Mutating a minibinder against a carboxypeptidase regulatory-like domain-containing protein

The target is a carboxypeptidase regulatory-like domain-containing protein from Acidobacteriota.

Target sequence: MRKTGARLAPGSILFCLLLASSLGAGPRQAAEPAVIAGTVFQEPGFALPRAEVTLTTTTPPEGAKSPKVQKTLTNSRGEYFFRVPPLKAGYLLTARAAGFIAERRPAATSGGPERVDVYITLKPELQKGKEK

Starting binder: MKEYRKLSAEEKERLMDALFIIIYYELDEENEAEEAQKYIKEIEEDFNISEALATKLMARALRRNGLVDDNEEKAKEELKKEYGIDVDFDAED

Computed backbone of the complex, before any changes:
Amino acid sequence: MRKTGARLAPGSILFCLLLASSLGAGPRQAAEPAVIAGTVFQEPGFALPRAEVTLTTTTPPEGAKSPKVQKTLTNSRGEYFFRVPPLKAGYLLTARAAGFIAERRPAATSGGPERVDVYITLKPELQKGKEK
Amino acid sequence: MKEYRKLSAEEKERLMDALFIIIYYELDEENEAEEAQKYIKEIEEDFNISEALATKLMARALRRNGLVDDNEEKAKEELKKEYGIDVDFDAED
């Protein structure tokens, strides 16, 4: 049954996408996504290209069913970004590169379109096996 | 009923982002094709656009994010196979 107000059912990401207009009271339009982005560095502070960054959802946004894991490689300046729903949610970033200790960083969105910047620095690892 | 809304370039961009997010966050792994078709239908109704335009925007969003082949003919084939969706890249905006 379709009623006034296009999609008012809670628990749908489309519901969130119809609630906001960044340009005021304009016609119905899709809301801007939130962005989780940043740079991966290697010690002592140089950008780390081609690092793998994985975004895992730890606290799903309202209405998400089975959020997929997103993965990307950093560009030549060590940069990465992910598009995410403009809803309150919690995420975990994991950065990996050969020869470095993997690093994990939480990120959270507050609801609405936003950019969350997370910078990750990897430390070189020289161990051949784990020592106790 | 056949008076579809004309979308601006900005509105198309945002809808493409929404379609990408839906694929990553709203689809049930067990019923991806059926769920994708359901969301396409909801977008047609909510934005008052044609199915042809909605599916074209989905295809463009997936292509630019590397989820289907950049070649349009191969992308059409992949979308039909994976989601049961026929795409017309020549559809009117």

Every structure and change in binding described here is computed, not measured.

1. In the binder mutant carrying D17->Y and Y39->F, the predicted hold on the target is weaker than in the reference (the best design so far, here the starting one). Binder D17, on helix 1, rests against target P33 and forms a salt bridge with target R83, while binder Y39, on helix 2, contacts target L14. The mutant cannot be placed reliably, so its contacts are unknown. Tyrosine has no charge to pair with arginine, which may matter, but either mutation could be responsible.

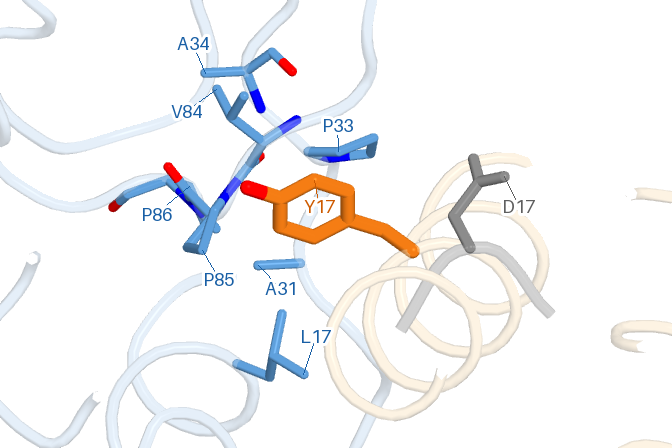
D17->Y overlaid on the reference pose near target L17, P33 and V84, with the old side chain gray, the new one orange and target residues blue. In every panel, a dashed line is a polar contact in that particular model; the text goes by what most predictions agree on, which may be fewer bonds.

2. With R14->V and F20->Q in place, the binder is predicted to underperform the reference. On helix 1, R14 lies against target A30 and E32, and binder F20 against target R83. No dependable pose emerges for the mutant. Valine lacks arginine's reach and glutamine lacks phenylalanine's flat face, so both could cost packing.

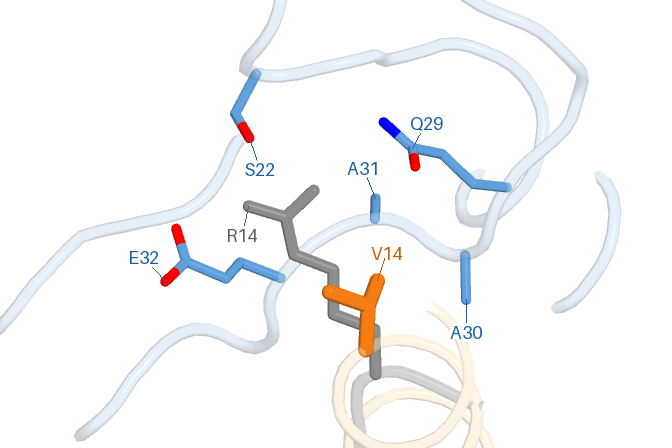
R14->V overlaid on the reference pose, with target Q29, A30 and E32.

3. For I21->V with R64->K, predicted binding is lower. Binder I21 sits in a nonpolar patch of target P33, V84 and P85, and binder R64, on helix 3, is near the similarly charged target R83. The new arrangement is uncertain, but valine may underfill the patch, while lysine keeps the positive charge and is unlikely to remove any repulsion.

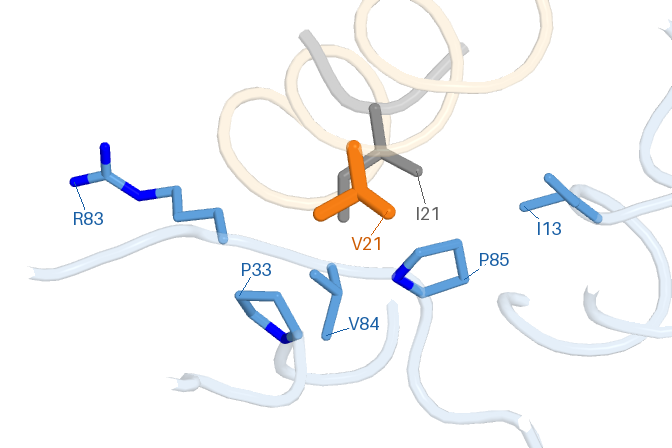
I21->V overlaid on the reference pose, with target P33, V84 and P85.

4. In the Y25->K, E35->Q mutant, the modelled hold is weaker. Binder Y25 nestles among target I13, P67, P85 and Y91, hydrogen bonds to target Q70, and pairs backbones with target K65. That lysine also forms a salt bridge with binder E35. Losing the ring or the charge pair could explain the drop, though there is no trustworthy pose to check.

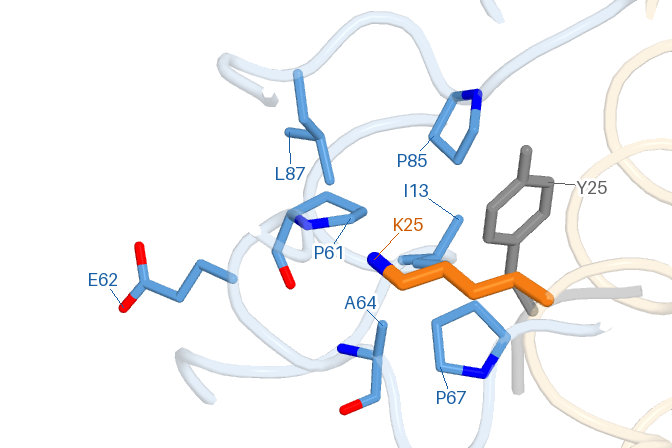
Y25->K overlaid on the reference pose, with target I13, P67 and P85.

5. With R14->L, D28->L and E35->A, the binder is expected to fall short of the reference. The mutations replace the arginine beside target A30 and E32, a loop aspartate that grazes target K65, and the glutamate paired with that lysine. The mutant's position is unresolved. Trading charges for hydrocarbon may suit these charged neighbors poorly.

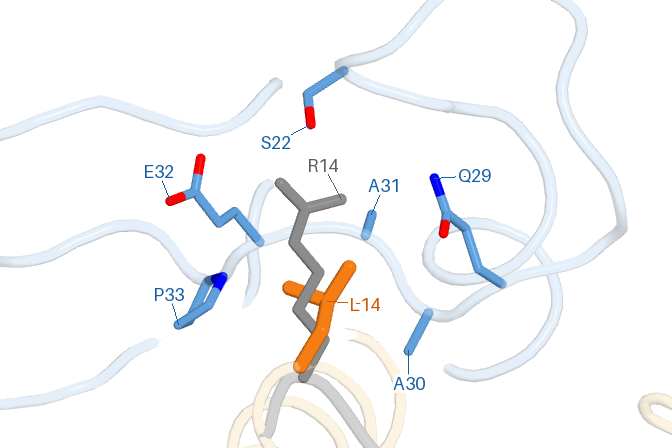
R14->L overlaid on the reference pose, with target A30, A31 and E32.

6. For L27->T with E29->I, computed binding is lower. Both original residues sit in the binder loop after helix 1 and only brush target S66. Such light contacts do not explain the loss, and the mutant offers no reliable pose.

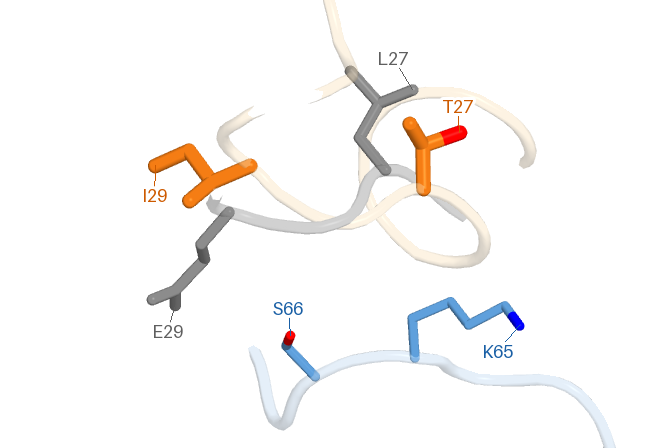
L27->T and E29->I, with target K65 and S66.

7. In the mutant combining L15->I, Y24->K and Y25->P, the predicted grip is weaker. Binder L15 hardly reaches target A30, but binder Y24 lies against target K68 and Q70 and pairs backbones with that lysine. The new contacts are uncertain. Both neighboring tyrosine rings are gone, and proline, which has no backbone NH, may also distort the end of helix 1.

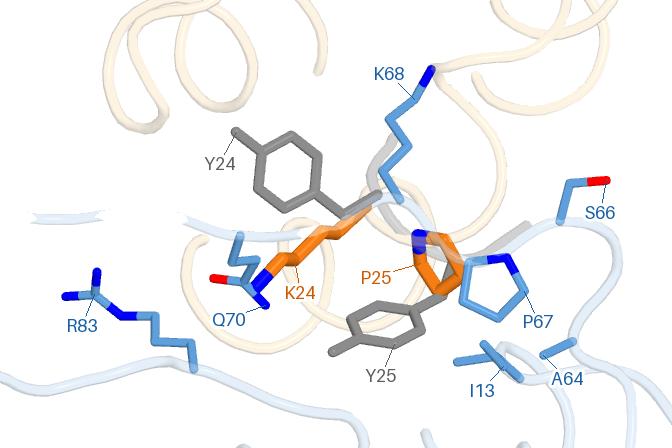
Y25->P and Y24->K overlaid on the reference pose, with target P67, K68 and Q70.

8. With D17->Q and I43->M in place, the binder trails the reference in predicted binding. Binder I43 only skims target L14, whereas binder D17 supplies the salt bridge to target R83. No convincing pose is found. A second neutral replacement at 17 faring badly suggests that the charge matters, though neither is tested alone.

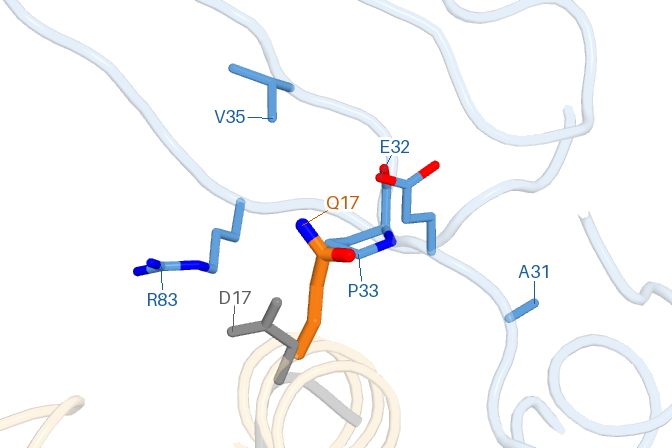
D17->Q overlaid on the reference pose, with target P33 and R83.

9. For R14->F with Y39->L, modelled binding is lower. The original side chains meet target A30 and E32, and target L14, respectively, and their replacements cannot be located with confidence. Valine, leucine and phenylalanine at binder position 14 all appear in losing mutants, hinting that nonpolar bulk is no substitute for arginine beside a target glutamate.

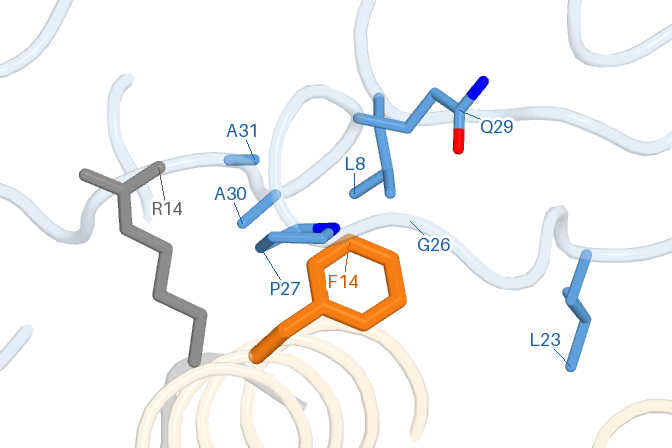
R14->F, with target P27, Q29 and A30.

10. In the E45->W, F47->D mutant, the computed hold is weaker. Binder E45 has no consistent target partner, while binder F47 is tucked against target L18, R28, Q29 and A30. The mutant's pose is unclear, but replacing that ring with a small acid looks the likelier cause.

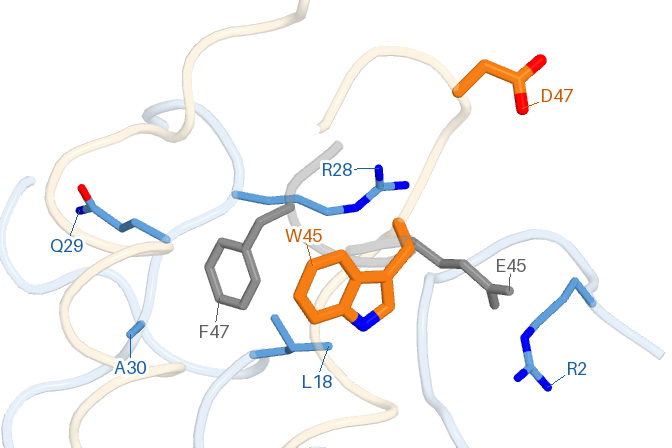
F47->D and E45->W overlaid on the reference pose, with target L18, R28 and Q29.

11. With E26->F, F47->Y and L67->Y in place, the binder is predicted to outperform the reference, and all three mutations carry forward. Binder E26 touches target I13 and hydrogen bonds to its backbone; the phenylalanine instead settles against target G63, A64, P85 and L87, an uncharged surface suited to a ring. Binder Y47 stays against target R28 and Q29 and adds hydrogen bonds to the backbone of target Q29 and A30. Binder position 67, previously without a steady partner, now meets target K68, as does binder I23 through a backbone hydrogen bond. Binder F20, Y25 and Y39 lose their packing with target R83, I13 and L14, respectively. No single mutation can be credited with the net gain.

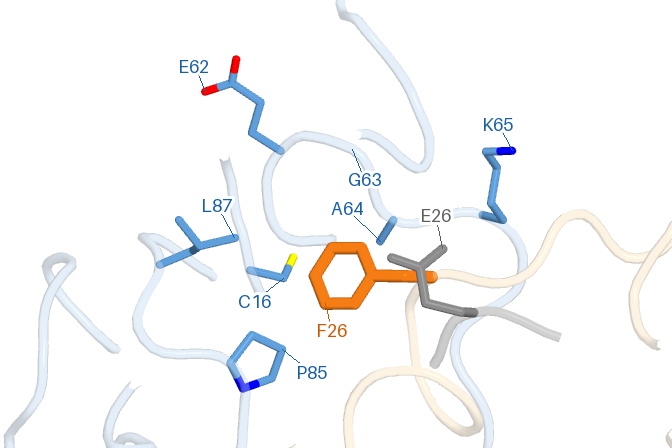
E26->F, with target G63, A64, P85 and L87.

12. For Y24->K, L27->I and D46->M, predicted binding is far lower than in the new reference. There, binder Y24 engages target K68 and Q70, binder L27 grazes target K65 and S66, and binder D46 contacts target L18 and holds target R28 by a salt bridge and a backbone hydrogen bond. The mutant has no reliable placement. Putting lysine beside a target lysine and removing the acid beside a target arginine could both hurt.

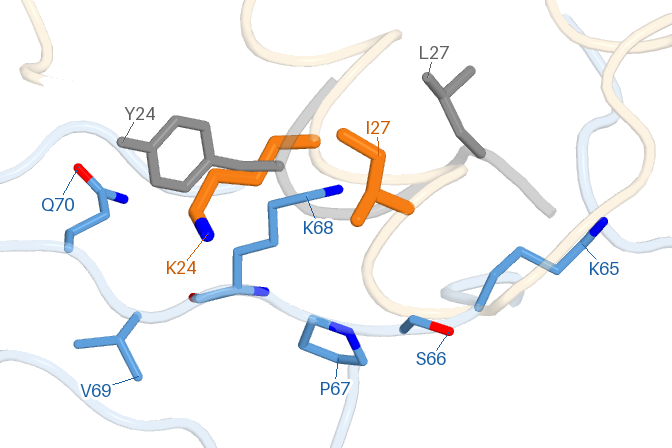
Y24->K and L27->I overlaid on the reference pose, with target S66, K68 and Q70.

13. In the R14->L, F26->Y mutant, the modelled hold is much weaker. Binder residue 14 leaves target A30 and E32 for target S21 and R28. Binder Y26 keeps target G63 and A64, gains target I13 and a hydrogen bond to the backbone of target E62, but loses target P85 and L87. The whole binder shifts, so that its D17 no longer packs against target R83, nor its I21 against target P33. That disruption may outweigh the new contacts, and either mutation could trigger it.

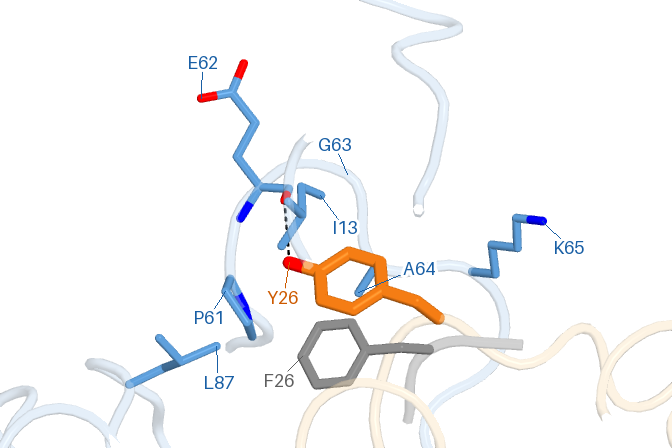
F26->Y, with target I13, E62, G63 and A64.

14. With I21->L, I23->E and D46->E, the binder is expected to fall far behind the reference. The original residues provide, in order, packing against target P33, V84 and P85, a backbone hydrogen bond to target K68, and the salt bridge to target R28. The new contacts cannot be established. Two of these mutations preserve chemistry, so shape may matter at 21 or 46, although the added charge at 23 could equally be responsible.

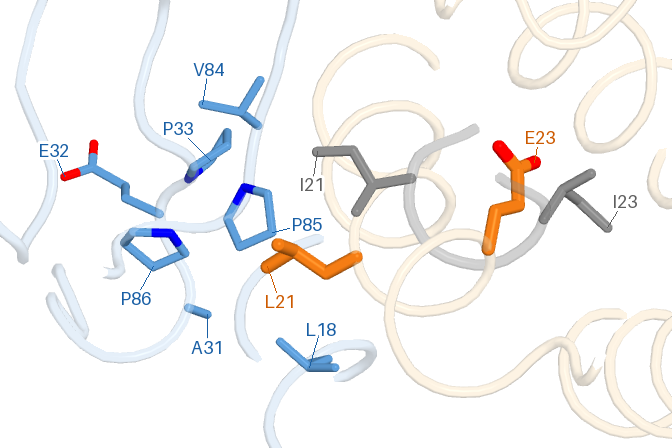
I21->L and I23->E, with target P33, V84 and P85.

15. For E29->P with G66->F, computed binding is higher, and this mutant becomes the reference. Binder E29 rests on target S66, whereas the proline covers target K65 too. Binder G66 has no steady contact, and the phenylalanine only brushes target T72 and L73. As the pose adjusts, binder F20 regains target R83, while binder I23 loses its hydrogen bond to target K68, binder Y67 its packing there, and binder E35 its salt bridge to target K65. Proline may stiffen the loop helpfully, but the contacts give no clear explanation and neither mutation is isolated.

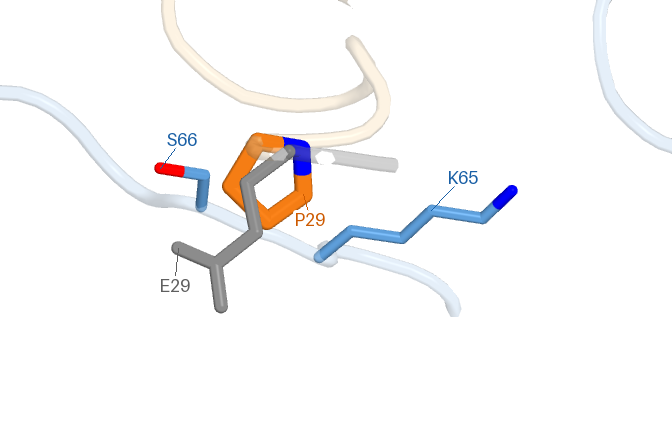
E29->P, with target K65 and S66.

16. In the Y24->E, K38->M mutant, the predicted hold is far weaker. Binder E24 preserves the backbone pairing with target K68 but loses tyrosine's packing against target K68 and Q70. Binder residue 38 has no stable contact in either form. The binder moves, bringing its I22 onto target L17 and its Y25 onto target P61. Since both acidic and basic replacements at 24 occur in losing mutants, the ring's packing probably matters more than charge.

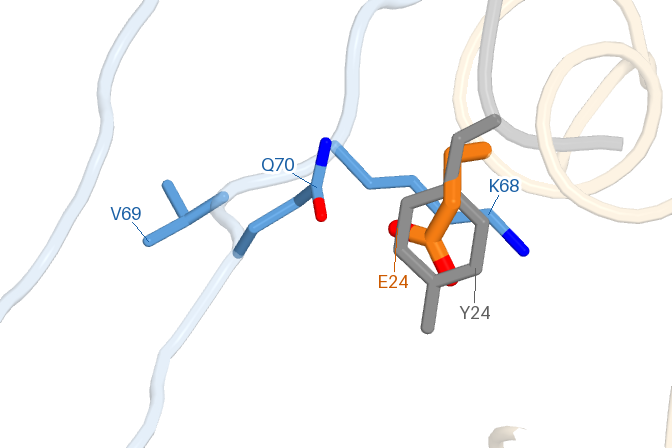
Y24->E, with target K68, V69 and Q70.

17. With I23->Y and K38->L in place, the binder is predicted to underperform the reference. Binder I23 only grazes target K68, while the tyrosine packs against it and makes a backbone hydrogen bond. Binder residue 38 still has no steady partner. Binder E10 gains a salt bridge to target R28, and binder L15 and Y25 pick up target L18 and V84, respectively. These added contacts leave the loss unexplained.

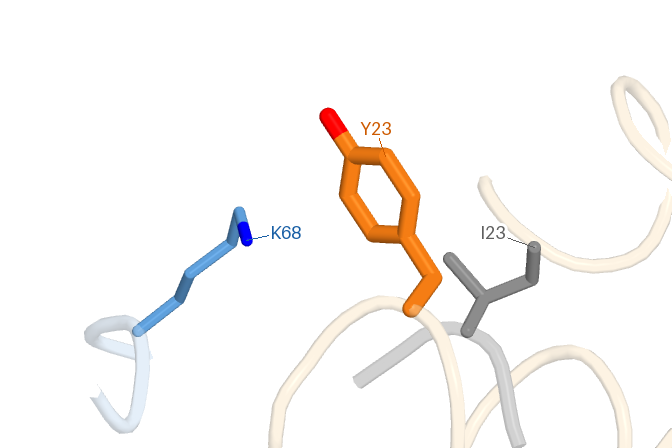
I23->Y, with target K68.

18. For A18->F with A59->G, modelled binding is higher, and both mutations are kept. Binder A18 scarcely reaches target A30, whereas the phenylalanine lies against target L17, L18 and A30. Binder residue 59, on helix 3, has no consistent contact before or after. The pose shifts, and binder P29 loses target K65. Covering the leucines with a large nonpolar side chain is a plausible source of the gain, though a contribution from the glycine cannot be excluded.

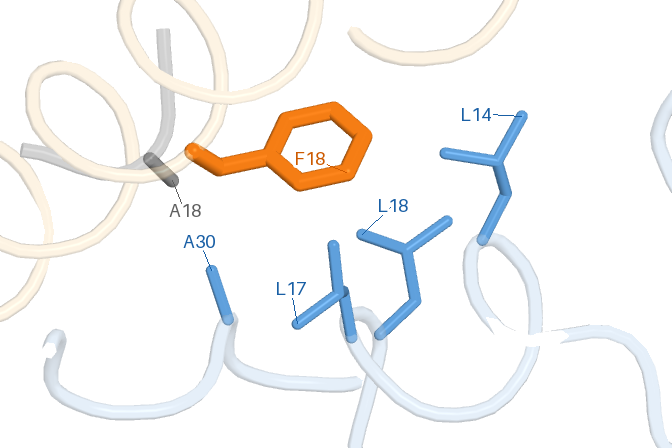
A18->F, with target L17, L18 and A30.

The best design overall is mutant 18, which is predicted to bind far better than the start. It carries A18->F, E26->F, E29->P, F47->Y, A59->G, G66->F and L67->Y.

Final binder: MKEYRKLSAEEKERLMDFLFIIIYYFLDPENEAEEAQKYIKEIEEDYNISEALATKLMGRALRRNFYVDDNEEKAKEELKKEYGIDVDFDAED

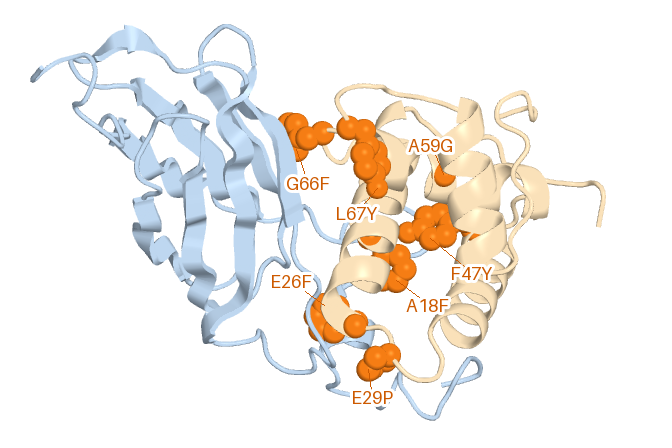
The final complex, with the target pale blue, the binder pale orange and side chains that differ from the start as orange spheres.

Against this target, the predictions favor a nonpolar, largely aromatic face on binder helix 1. That means phenylalanine at 18 for target L17 and L18, at 20 for target Q70 and R83, and at 26 for target I13, L17, G63, A64 and P85. Isoleucine at 21 fits target P33, V84 and P85, while tyrosines at 24 and 25 combine packing with backbone pairing along the target's K65 to K68 loop.

Around that face, they favor binder R14 beside target E32, and acids at binder 17, 32 and 46 to pair with target R83, K68 and R28, respectively. Binder Y47 hydrogen bonds to the backbone of target R28 and A30, and binder P29 rests on target S66.

They argue against nonpolar residues at binder 14, neutral ones at 17, removing the rings at 20, 24, 25 or 47, and assuming that conservative swaps at 21, 26 or 46 are safe. Every mutant changes several residues, so each of these preferences is an inference.